A nanobody against a DUF1330 domain-containing protein

A surface that mixes acidic, basic and greasy side chains poses an awkward problem: a binder has to cover the nonpolar patches without leaving the charges beside them stripped of water and unpaired. The site here, on a DUF1330 domain-containing protein from Actinomycetes, is such a surface, spread over helices and a neighbouring strand. None of these binders was made or assayed, so all structures and outcomes are computed predictions.

Target sequence: MTVRLCALLWPHDGKDTELRRYEDAVLPLLTEHGGTLVARETVTRTSPDDPLEIHVLEFRDQAGLDGYLTDPRRLALEDDRVRAIARSQVLRLRA

Starting nanobody: QVQLQESGGGLVQAGGSLRLSCAASGNTDSLDLMGWYRQAPGKEREFVAAIAYLGSSSYADSVKGRFTISRDNAKNTVYLQMNSLKPEDTAVYYCASDIGSYWGQGTQVTVSS

Folding the sequences together gives this model.
Amino acid sequence: MTVRLCALLWPHDGKDTELRRYEDAVLPLLTEHGGTLVARETVTRTSPDDPLEIHVLEFRDQAGLDGYLTDPRRLALEDDRVRAIARSQVLRLRA
Amino acid sequence: QVQLQESGGGLVQAGGSLRLSCAASGNTDSLDLMGWYRQAPGKEREFVAAIAYLGSSSYADSVKGRFTISRDNAKNTVYLQMNSLKPEDTAVYYCASDIGSYWGQGTQVTVSS
Repeated sequence: MTVRLCALLWPHDGKDTELRRYEDAVLPLLTEHGGTLVARETVTRTSPDDPLEIHVLEFRDQAGLDGYLTDPRRLALEDDRVRAIARSQVLRLRA
Repeated sequence: QVQLQESGGGLVQAGGSLRLSCAASGNTDSLDLMGWYRQAPGKEREFVAAIAYLGSSSYADSVKGRFTISRDNAKNTVYLQMNSLKPEDTAVYYCASDIGSYWGQGTQVTVSS
């Protein structure tokens, strides 16, 4: 069962570069888990309520998403993620 | 719109065990990743363990072999079994979901020598 997601990412104040660096490091891992980066957009933020980045991801199945989320290489960067990303929101999308 | 409630913290002697629980409520339709973080006084919050929806899990090096994360999807609850506790494990432990979008208020774990 294909899994489609939209992720919205807000950086901590002054941490735009760190957010992008973290995502640059982890997004390539998607393909090893049957995932595809369908879109990666940078928002021209006009308020703190706007996210910095929007990602659309697709995985062949839930096991792929699980594997990506718990990949040791991704989790090795978890402290960097917490320092850079103040808020995230993940929405399931209809296939 | 998810609320997380931690429980199970307390005071324990070195070498002892504790089991933390985190119950999620509200709009729980998409809790793909749940995890535990901790923060000791004067230190940054650090990753402890995470578990994905189908049970795949990962751990910080400092807790591997001593801590076990598990989840009960029917109850929307995540557990952290902490064995062989050390004074260095003393911290406020926070439950988090959706890659840190929702945080609990924390539960204190104090390990005395």

Numbering runs sequentially along each chain, without an antibody scheme. In the starting model, the binder's CDR2 lay against the target helix around Asp66, CDR1 reached the target's Gln62, Leu69 and Arg92, and CDR3 hydrogen bonded to the target strand at Ser88. The framework also took part, with Tyr37, Glu44 and Phe47 meeting the target between Leu75 and Arg83.

The first step was L54N/G100W, and versus the starting design this variant was probably the weaker binder. The binder's Leu54 had rested on the target's Gln62, Ala63 and Asp66, with a backbone hydrogen bond to Asp66, whereas asparagine only grazed that aspartate. Neighbouring Tyr53 and Ser56 in CDR2 lost their hydrogen bonds too. In CDR3, Trp100 gained a hydrogen bond to the target's Glu78 and leaned on its Arg81, but this apparently did not pay for the loosened CDR2. Neither mutation was kept.

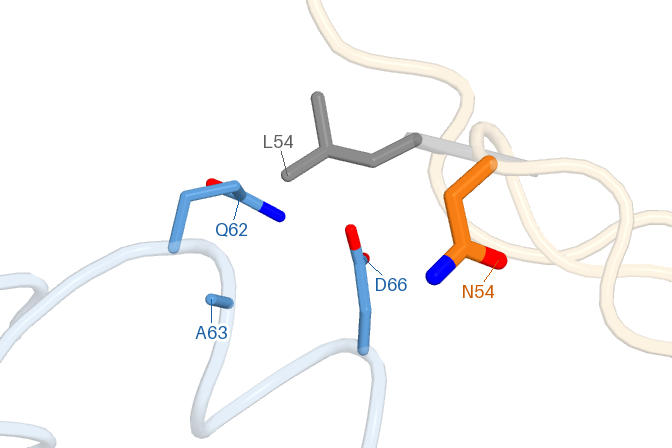
L54N, with the old side chain in gray, the new one in orange, and target residues Gln62, Ala63 and Asp66 in blue. These views use one predicted model apiece and draw its polar contacts as dashes; the description keeps to bonds found in a majority of the models.

Next came D32E/D98M, which was predicted to reinforce the interaction. In CDR1, Glu32 preserved the aspartate's hydrogen bond to the target's Gln62 and salt bridge to its Arg92, though it came near the like charge of target Asp66. In CDR3, Met98 exchanged a backbone hydrogen bond to the target's Ser88 for one to Arg81, and settled against Glu78. An uncharged, flexible chain plausibly suits that acidic neighbour better than aspartate does, although the two mutations were not separated. Both were carried forward.

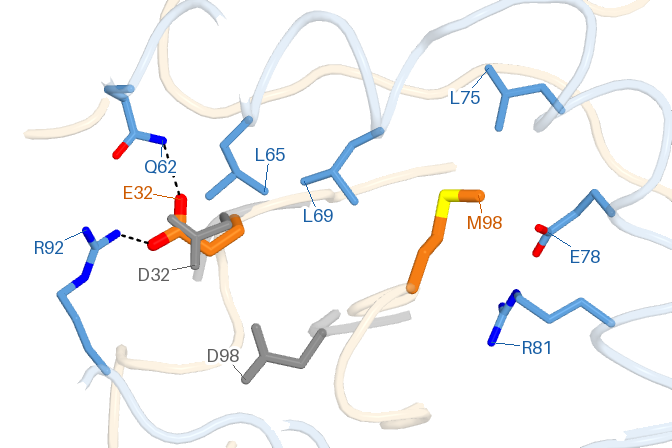
D32E/D98M among target residues Gln62, Leu65, Glu78, Arg81 and Arg92.

S30H/M98K in the binder likely made it far poorer than the best design so far. His30 in CDR1 made fuller contact with the target's Val90, and Lys98 formed a salt bridge with the target's Glu78. But the lysine also sat close to target Arg81, and the methionine's packing and backbone hydrogen bond were gone, as was the bond from binder Ser56 to target Thr70. A charge placed here may be unable to reach one partner without meeting the other. The pair was dropped.

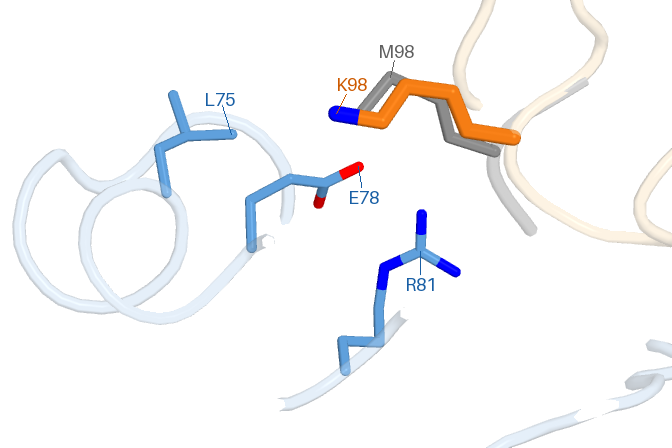
M98K beside target residues Leu75, Glu78 and Arg81.

Adding Y53R/S56L was expected to tighten binding, and both CDR2 mutations were kept. Arg53 retained the tyrosine's contact with the target's Gln62 and its backbone hydrogen bond to target Asp66, despite approaching the target's Arg92. Leu56 replaced a hydrogen bond to the target's Thr70 with packing against it. The gain might reflect nonpolar cover for the threonine or a more positive loop near the aspartate, but the contacts do not settle it.

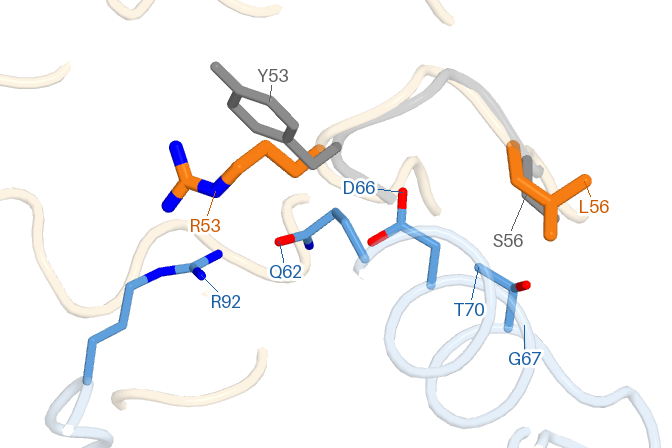
Y53R/S56L with target residues Gln62, Asp66, Thr70 and Arg92.

Versus the best design so far, the S58G variant was probably the stronger binder, and it was carried forward. This CDR2 serine had only brushed the target's Thr70 and Leu75, and glycine did little directly. Elsewhere, the binder's Tyr37 regained its packing against target Val82, and its Phe47 against target Leu75 and Glu78, while Arg53 and Leu56 in CDR2 gave up some contact. Removing the side chain may have let the framework seat more closely.

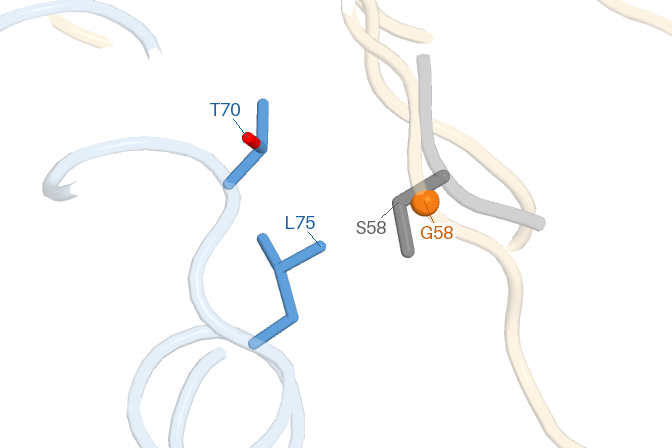
S58G near target residues Thr70 and Leu75.

With A52N/G55K, the modelled interaction was badly undermined. The binder's Ala52 had simply rested against the target's Asp66; asparagine added hydrogen bonds to that residue's backbone and to target Thr70. Lys55, in the same loop, found no lasting partner. Meanwhile the binder's Leu54 lost its backbone hydrogen bond to target Asp66 and its contact with Gln62, suggesting that the new bonds came at the cost of the loop's fit. The mutations were discarded.

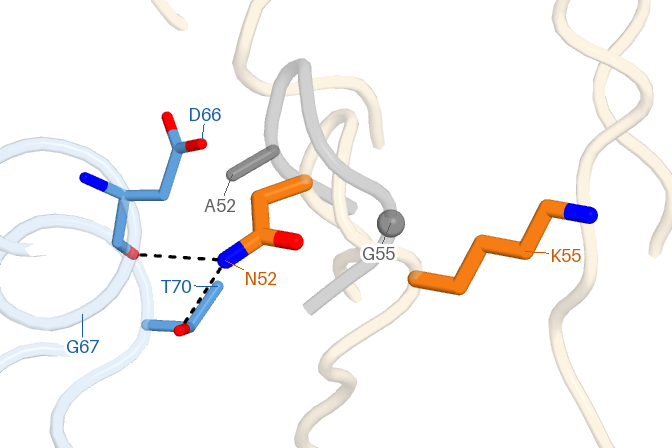
A52N/G55K with target residues Asp66, Gly67 and Thr70.

L33I in CDR1 was likely on par with the best design so far and was not retained. Isoleucine lay against the target's Leu69 just as leucine had. The binder's Tyr37 picked up a hydrogen bond to target Arg81, and its Arg53 touched target Gln62 again, without evident benefit.

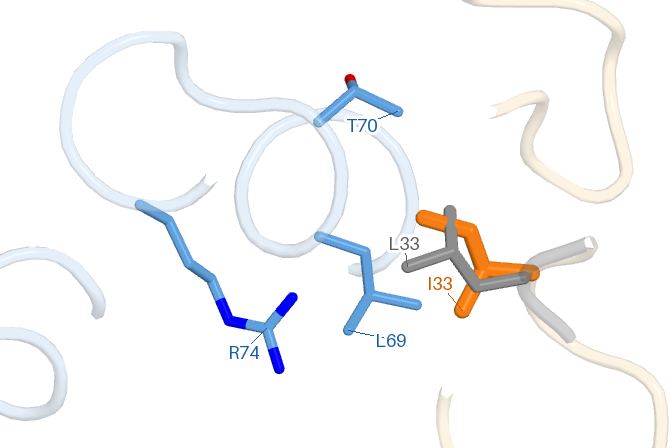
L33I facing target residues Leu69, Thr70 and Arg74.

Putting L33F at the same position was also expected to make no difference to binding. The ring met the target's Leu69, and the same secondary contacts appeared. This spot seemed content with hydrophobic side chains of quite different shapes, and the leucine stayed.

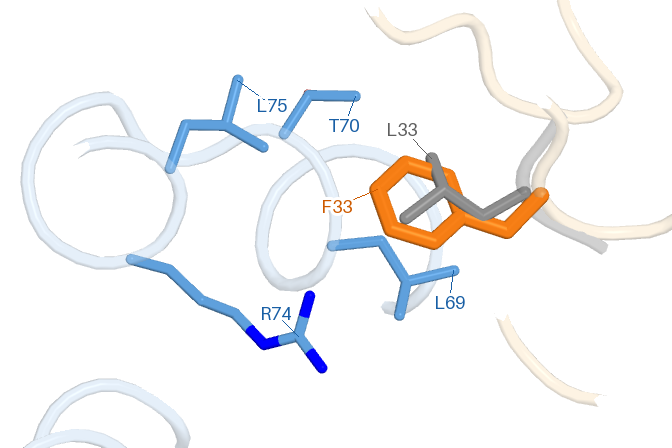
L33F facing target residues Leu69, Thr70, Arg74 and Leu75.

Against the best design so far, the S57R variant was probably an equally good binder. Serine and arginine alike only skimmed the target's Thr70, so this CDR2 side chain presumably had room to stay in solvent. The adjacent binder residue Leu56 gained contact with target Asp66, but the mutation was not adopted.

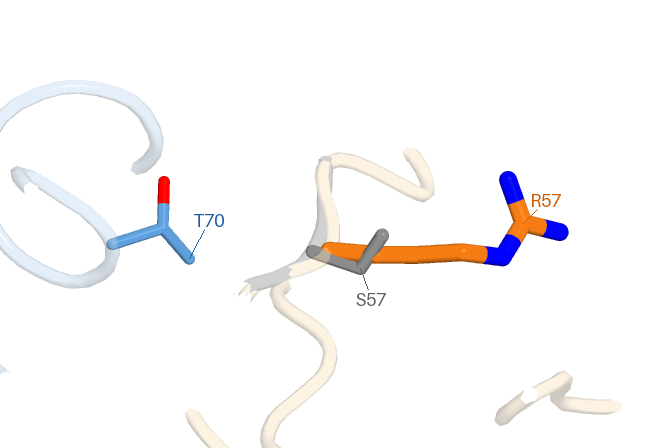
S57R next to target residue Thr70.

Owing to I99L, the computed interaction was reinforced. Leucine kept this CDR3 position's backbone hydrogen bond to the target's Ser88 and its packing against target Val90, and it also reached the target's Leu69. Moving the branch one carbon outward apparently let a single side chain join nonpolar groups on the strand and the helix. The binder's Leu56 also came to rest on target Asp66. This became the best design so far.

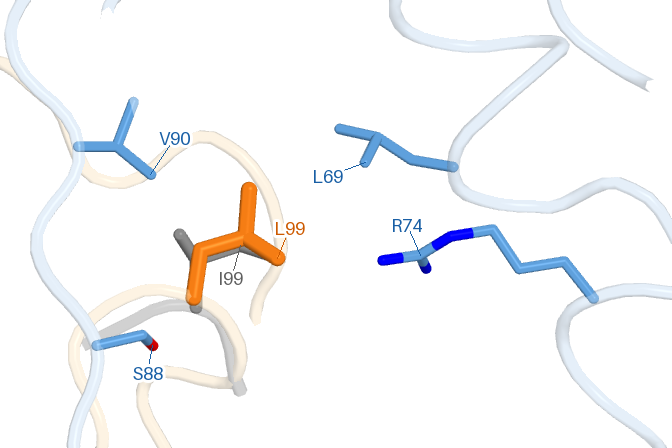
I99L among target residues Leu69, Arg74, Ser88 and Val90.

E32D/M98Y gave what was likely a poorer binder than the best design so far. Back as aspartate, binder residue 32 still engaged the target's Gln62 and Arg92. Tyr98 looked impressive, hydrogen bonding to the target's Tyr22 and Arg74 and pressing on its Leu69, Arg74, Glu78 and Arg81. However, the backbone hydrogen bond to that Arg81 disappeared, and the binder's Tyr37 left target Val82. The rigid ring may have disturbed the fit, though the shorter acid could share the blame. Neither was kept.

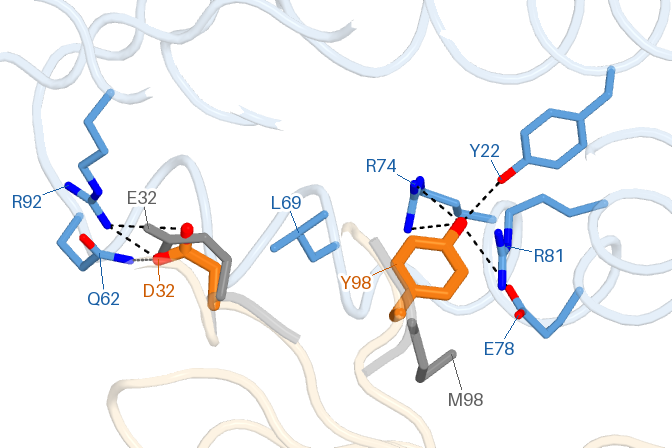
E32D/M98Y with target residues Tyr22, Gln62, Arg74, Glu78, Arg81 and Arg92.

Adding L56F was predicted to leave binding unchanged. Where the CDR2 leucine had touched the target's Asp66, phenylalanine spread across its Ala63, Asp66, Gly67 and Thr70. Covering more of this partly polar helix face apparently earned little, and leucine remained.

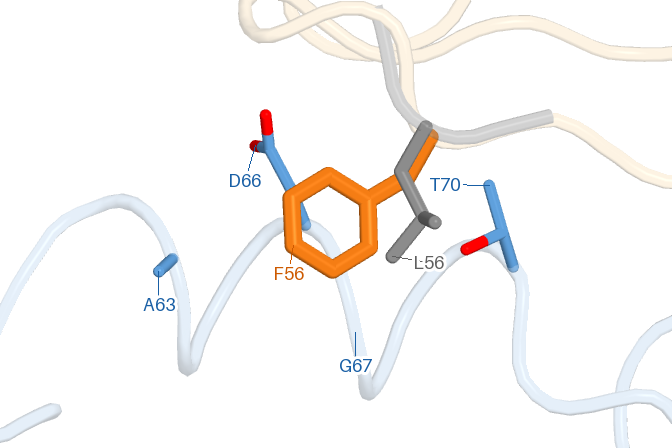
L56F over target residues Ala63, Asp66, Gly67 and Thr70.

Versus the best design so far, the A50Y variant was probably a much weaker binder. The CDR2 alanine had scarcely reached the target's Leu75, while tyrosine lay against both it and Thr70, and the binder's Asp29 found the target's Leu91 and Arg92. Yet framework Tyr37 lost its packing with target Glu78 and Val82, and framework Glu44 lost its salt bridge to target Arg83. The ring seems to have acted as a wedge, tipping the framework away, and it was rejected.

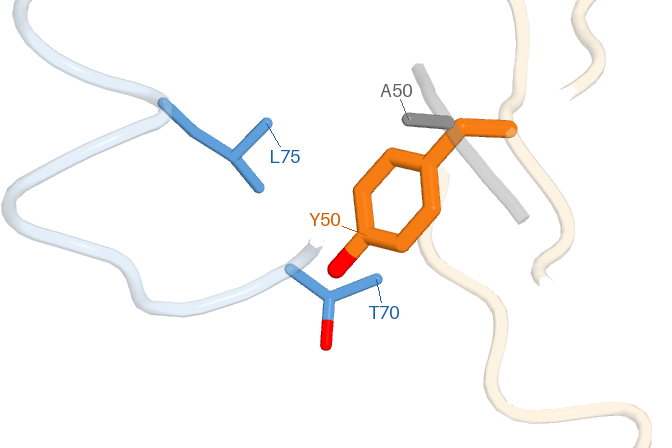
A50Y beside target residues Thr70 and Leu75.

With L56H, the predicted interaction was undisturbed. Histidine extended the leucine's contact with the target's Asp66 to its Ala63 and Thr70. As with phenylalanine, a broader footprint brought no clear advantage, so the design stayed as it was.

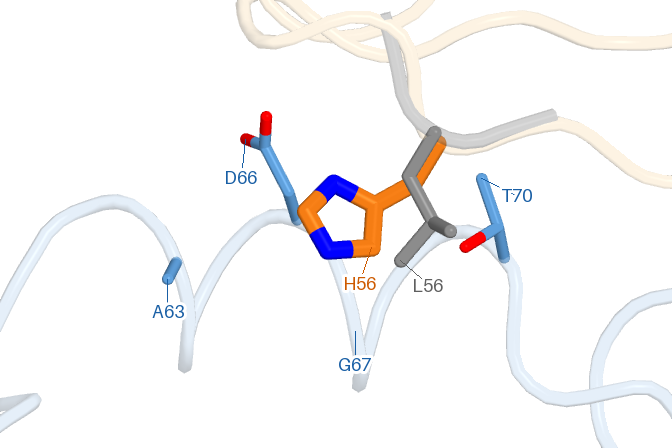
L56H over target residues Ala63, Asp66, Gly67 and Thr70.

A52Y in CDR2 likely made a far poorer binder than the best design so far and was discarded. The variant could not be placed reliably on the target, so there were no new contacts to interpret. Since alanine already touched the target's Asp66, a reasonable inference is that a ring had no room.

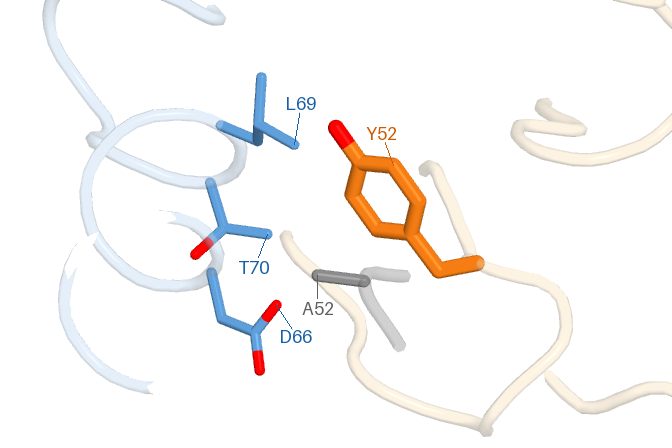
A52Y with target residues Asp66, Leu69 and Thr70.

Introducing A52K/L54K was expected to weaken binding greatly. Lysines near the target's Asp66 might look complementary, but no trustworthy arrangement of the complex emerged. The pair put a long chain in place of the small alanine and removed the leucine that had covered the target's Gln62, Ala63 and Asp66. Either could have been responsible, and neither was kept.

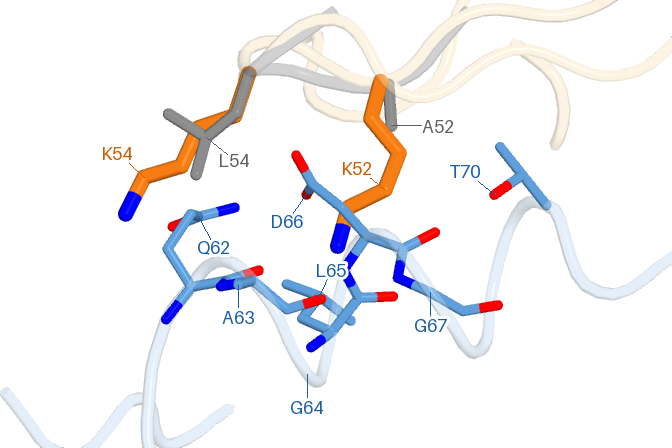
A52K/L54K laid onto the earlier design's pose, with target residues Gln62 through Gly67 and Thr70.

Compared with the best design so far, the G58S/M98D variant was probably much the weaker binder. Both mutations restored starting residues. Ser58 again hardly met the target, while Asp98 abandoned the target's Glu78 and Arg81 for its Val90. The binder's Leu99 shifted from target Leu69 and Val90 toward Arg74 and Arg81, and framework Phe47 lost a backbone hydrogen bond to target Asp79. The acid may have rearranged CDR3, but serine had already compared unfavourably with glycine on its own. Both reversions were dropped.

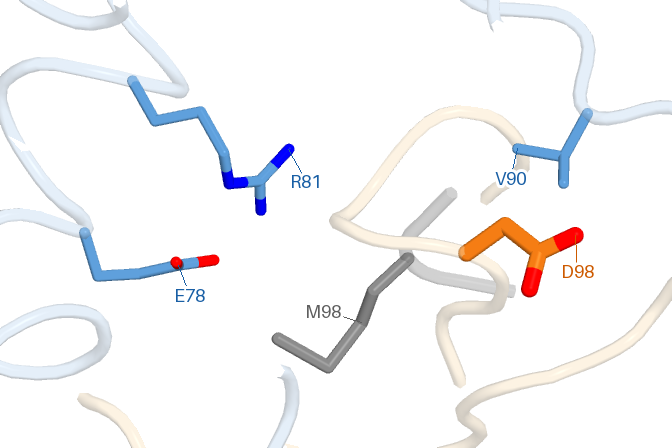
M98D with target residues Glu78, Arg81 and Val90.

L56Q left the modelled interaction about as strong as before. Glutamine traded the leucine's contact with the target's Asp66 for packing and a hydrogen bond at its Thr70. Polar and nonpolar chains of moderate or large size thus seemed interchangeable here, and leucine was retained.

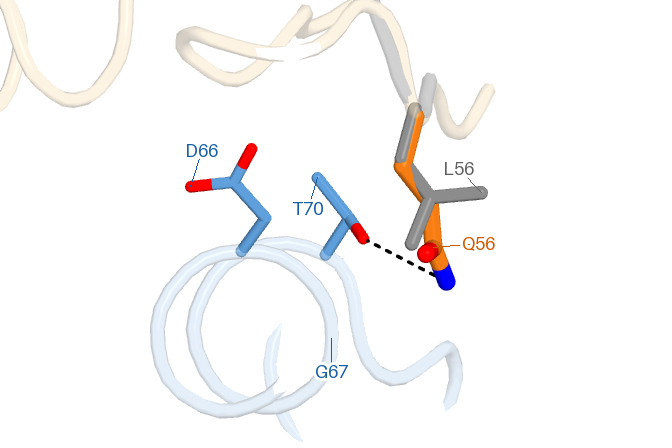
L56Q near target residues Asp66, Gly67 and Thr70.

R53K/L99S in the binder likely made it poorer than the best design so far. In CDR2, lysine reproduced the arginine's contacts with the target's Gln62 and Asp66 and its proximity to target Arg92. In CDR3, serine kept the backbone hydrogen bond to the target's Ser88 but lost the packing against its Leu69 and Val90. That loss is the more natural explanation, although it was not tested alone. The pair was not adopted.

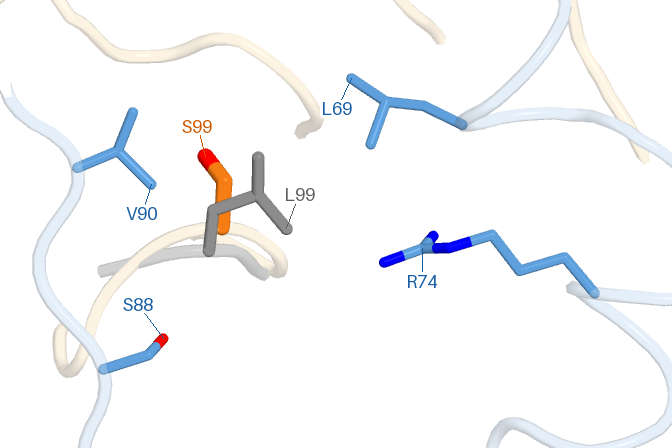
L99S among target residues Leu69, Arg74, Ser88 and Val90.

The best design overall carried D32E/Y53R/S56L/S58G/D98M/I99L. It was predicted to bind far better than the starting nanobody, with a confidently modelled interface.

Final sequence: QVQLQESGGGLVQAGGSLRLSCAASGNTDSLELMGWYRQAPGKEREFVAAIARLGLSGYADSVKGRFTISRDNAKNTVYLQMNSLKPEDTAVYYCASMLGSYWGQGTQVTVSS

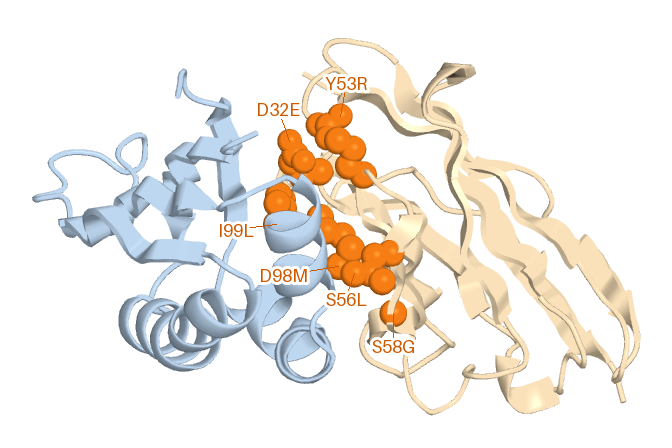
The whole final complex, with the target in pale blue, the binder in pale orange and the side chains that differ from the start as orange spheres.

For this target, the predictions favor a CDR3 with nonpolar side chains above a hydrogen-bonded backbone. Leucine at binder position 99 spans the target's Leu69 and Val90 and, along with binder Ser101, bonds to target Ser88. Methionine at 98 suits the target's Glu78 and Arg81; variants with lysine, aspartate or tyrosine there fared worse, though always alongside another mutation. In CDR1, the favored design has an acid at 32 for the target's Gln62 and Arg92, and a hydrophobic residue at 33 for its Leu69.

In CDR2, the predictions favor small residues at 50, 52 and 58, leucine at 54, and backbone hydrogen bonds from 53 and 54 to the target's Asp66, while 56 and 57 allow more freedom. The framework's Tyr37, Glu44 and Phe47 should stay seated against the target from Leu75 to Arg83. The things to avoid are bulk at binder positions 50 and 52, charges chosen for one partner without regard to its neighbours, and extra contacts that displace those already holding the interface together.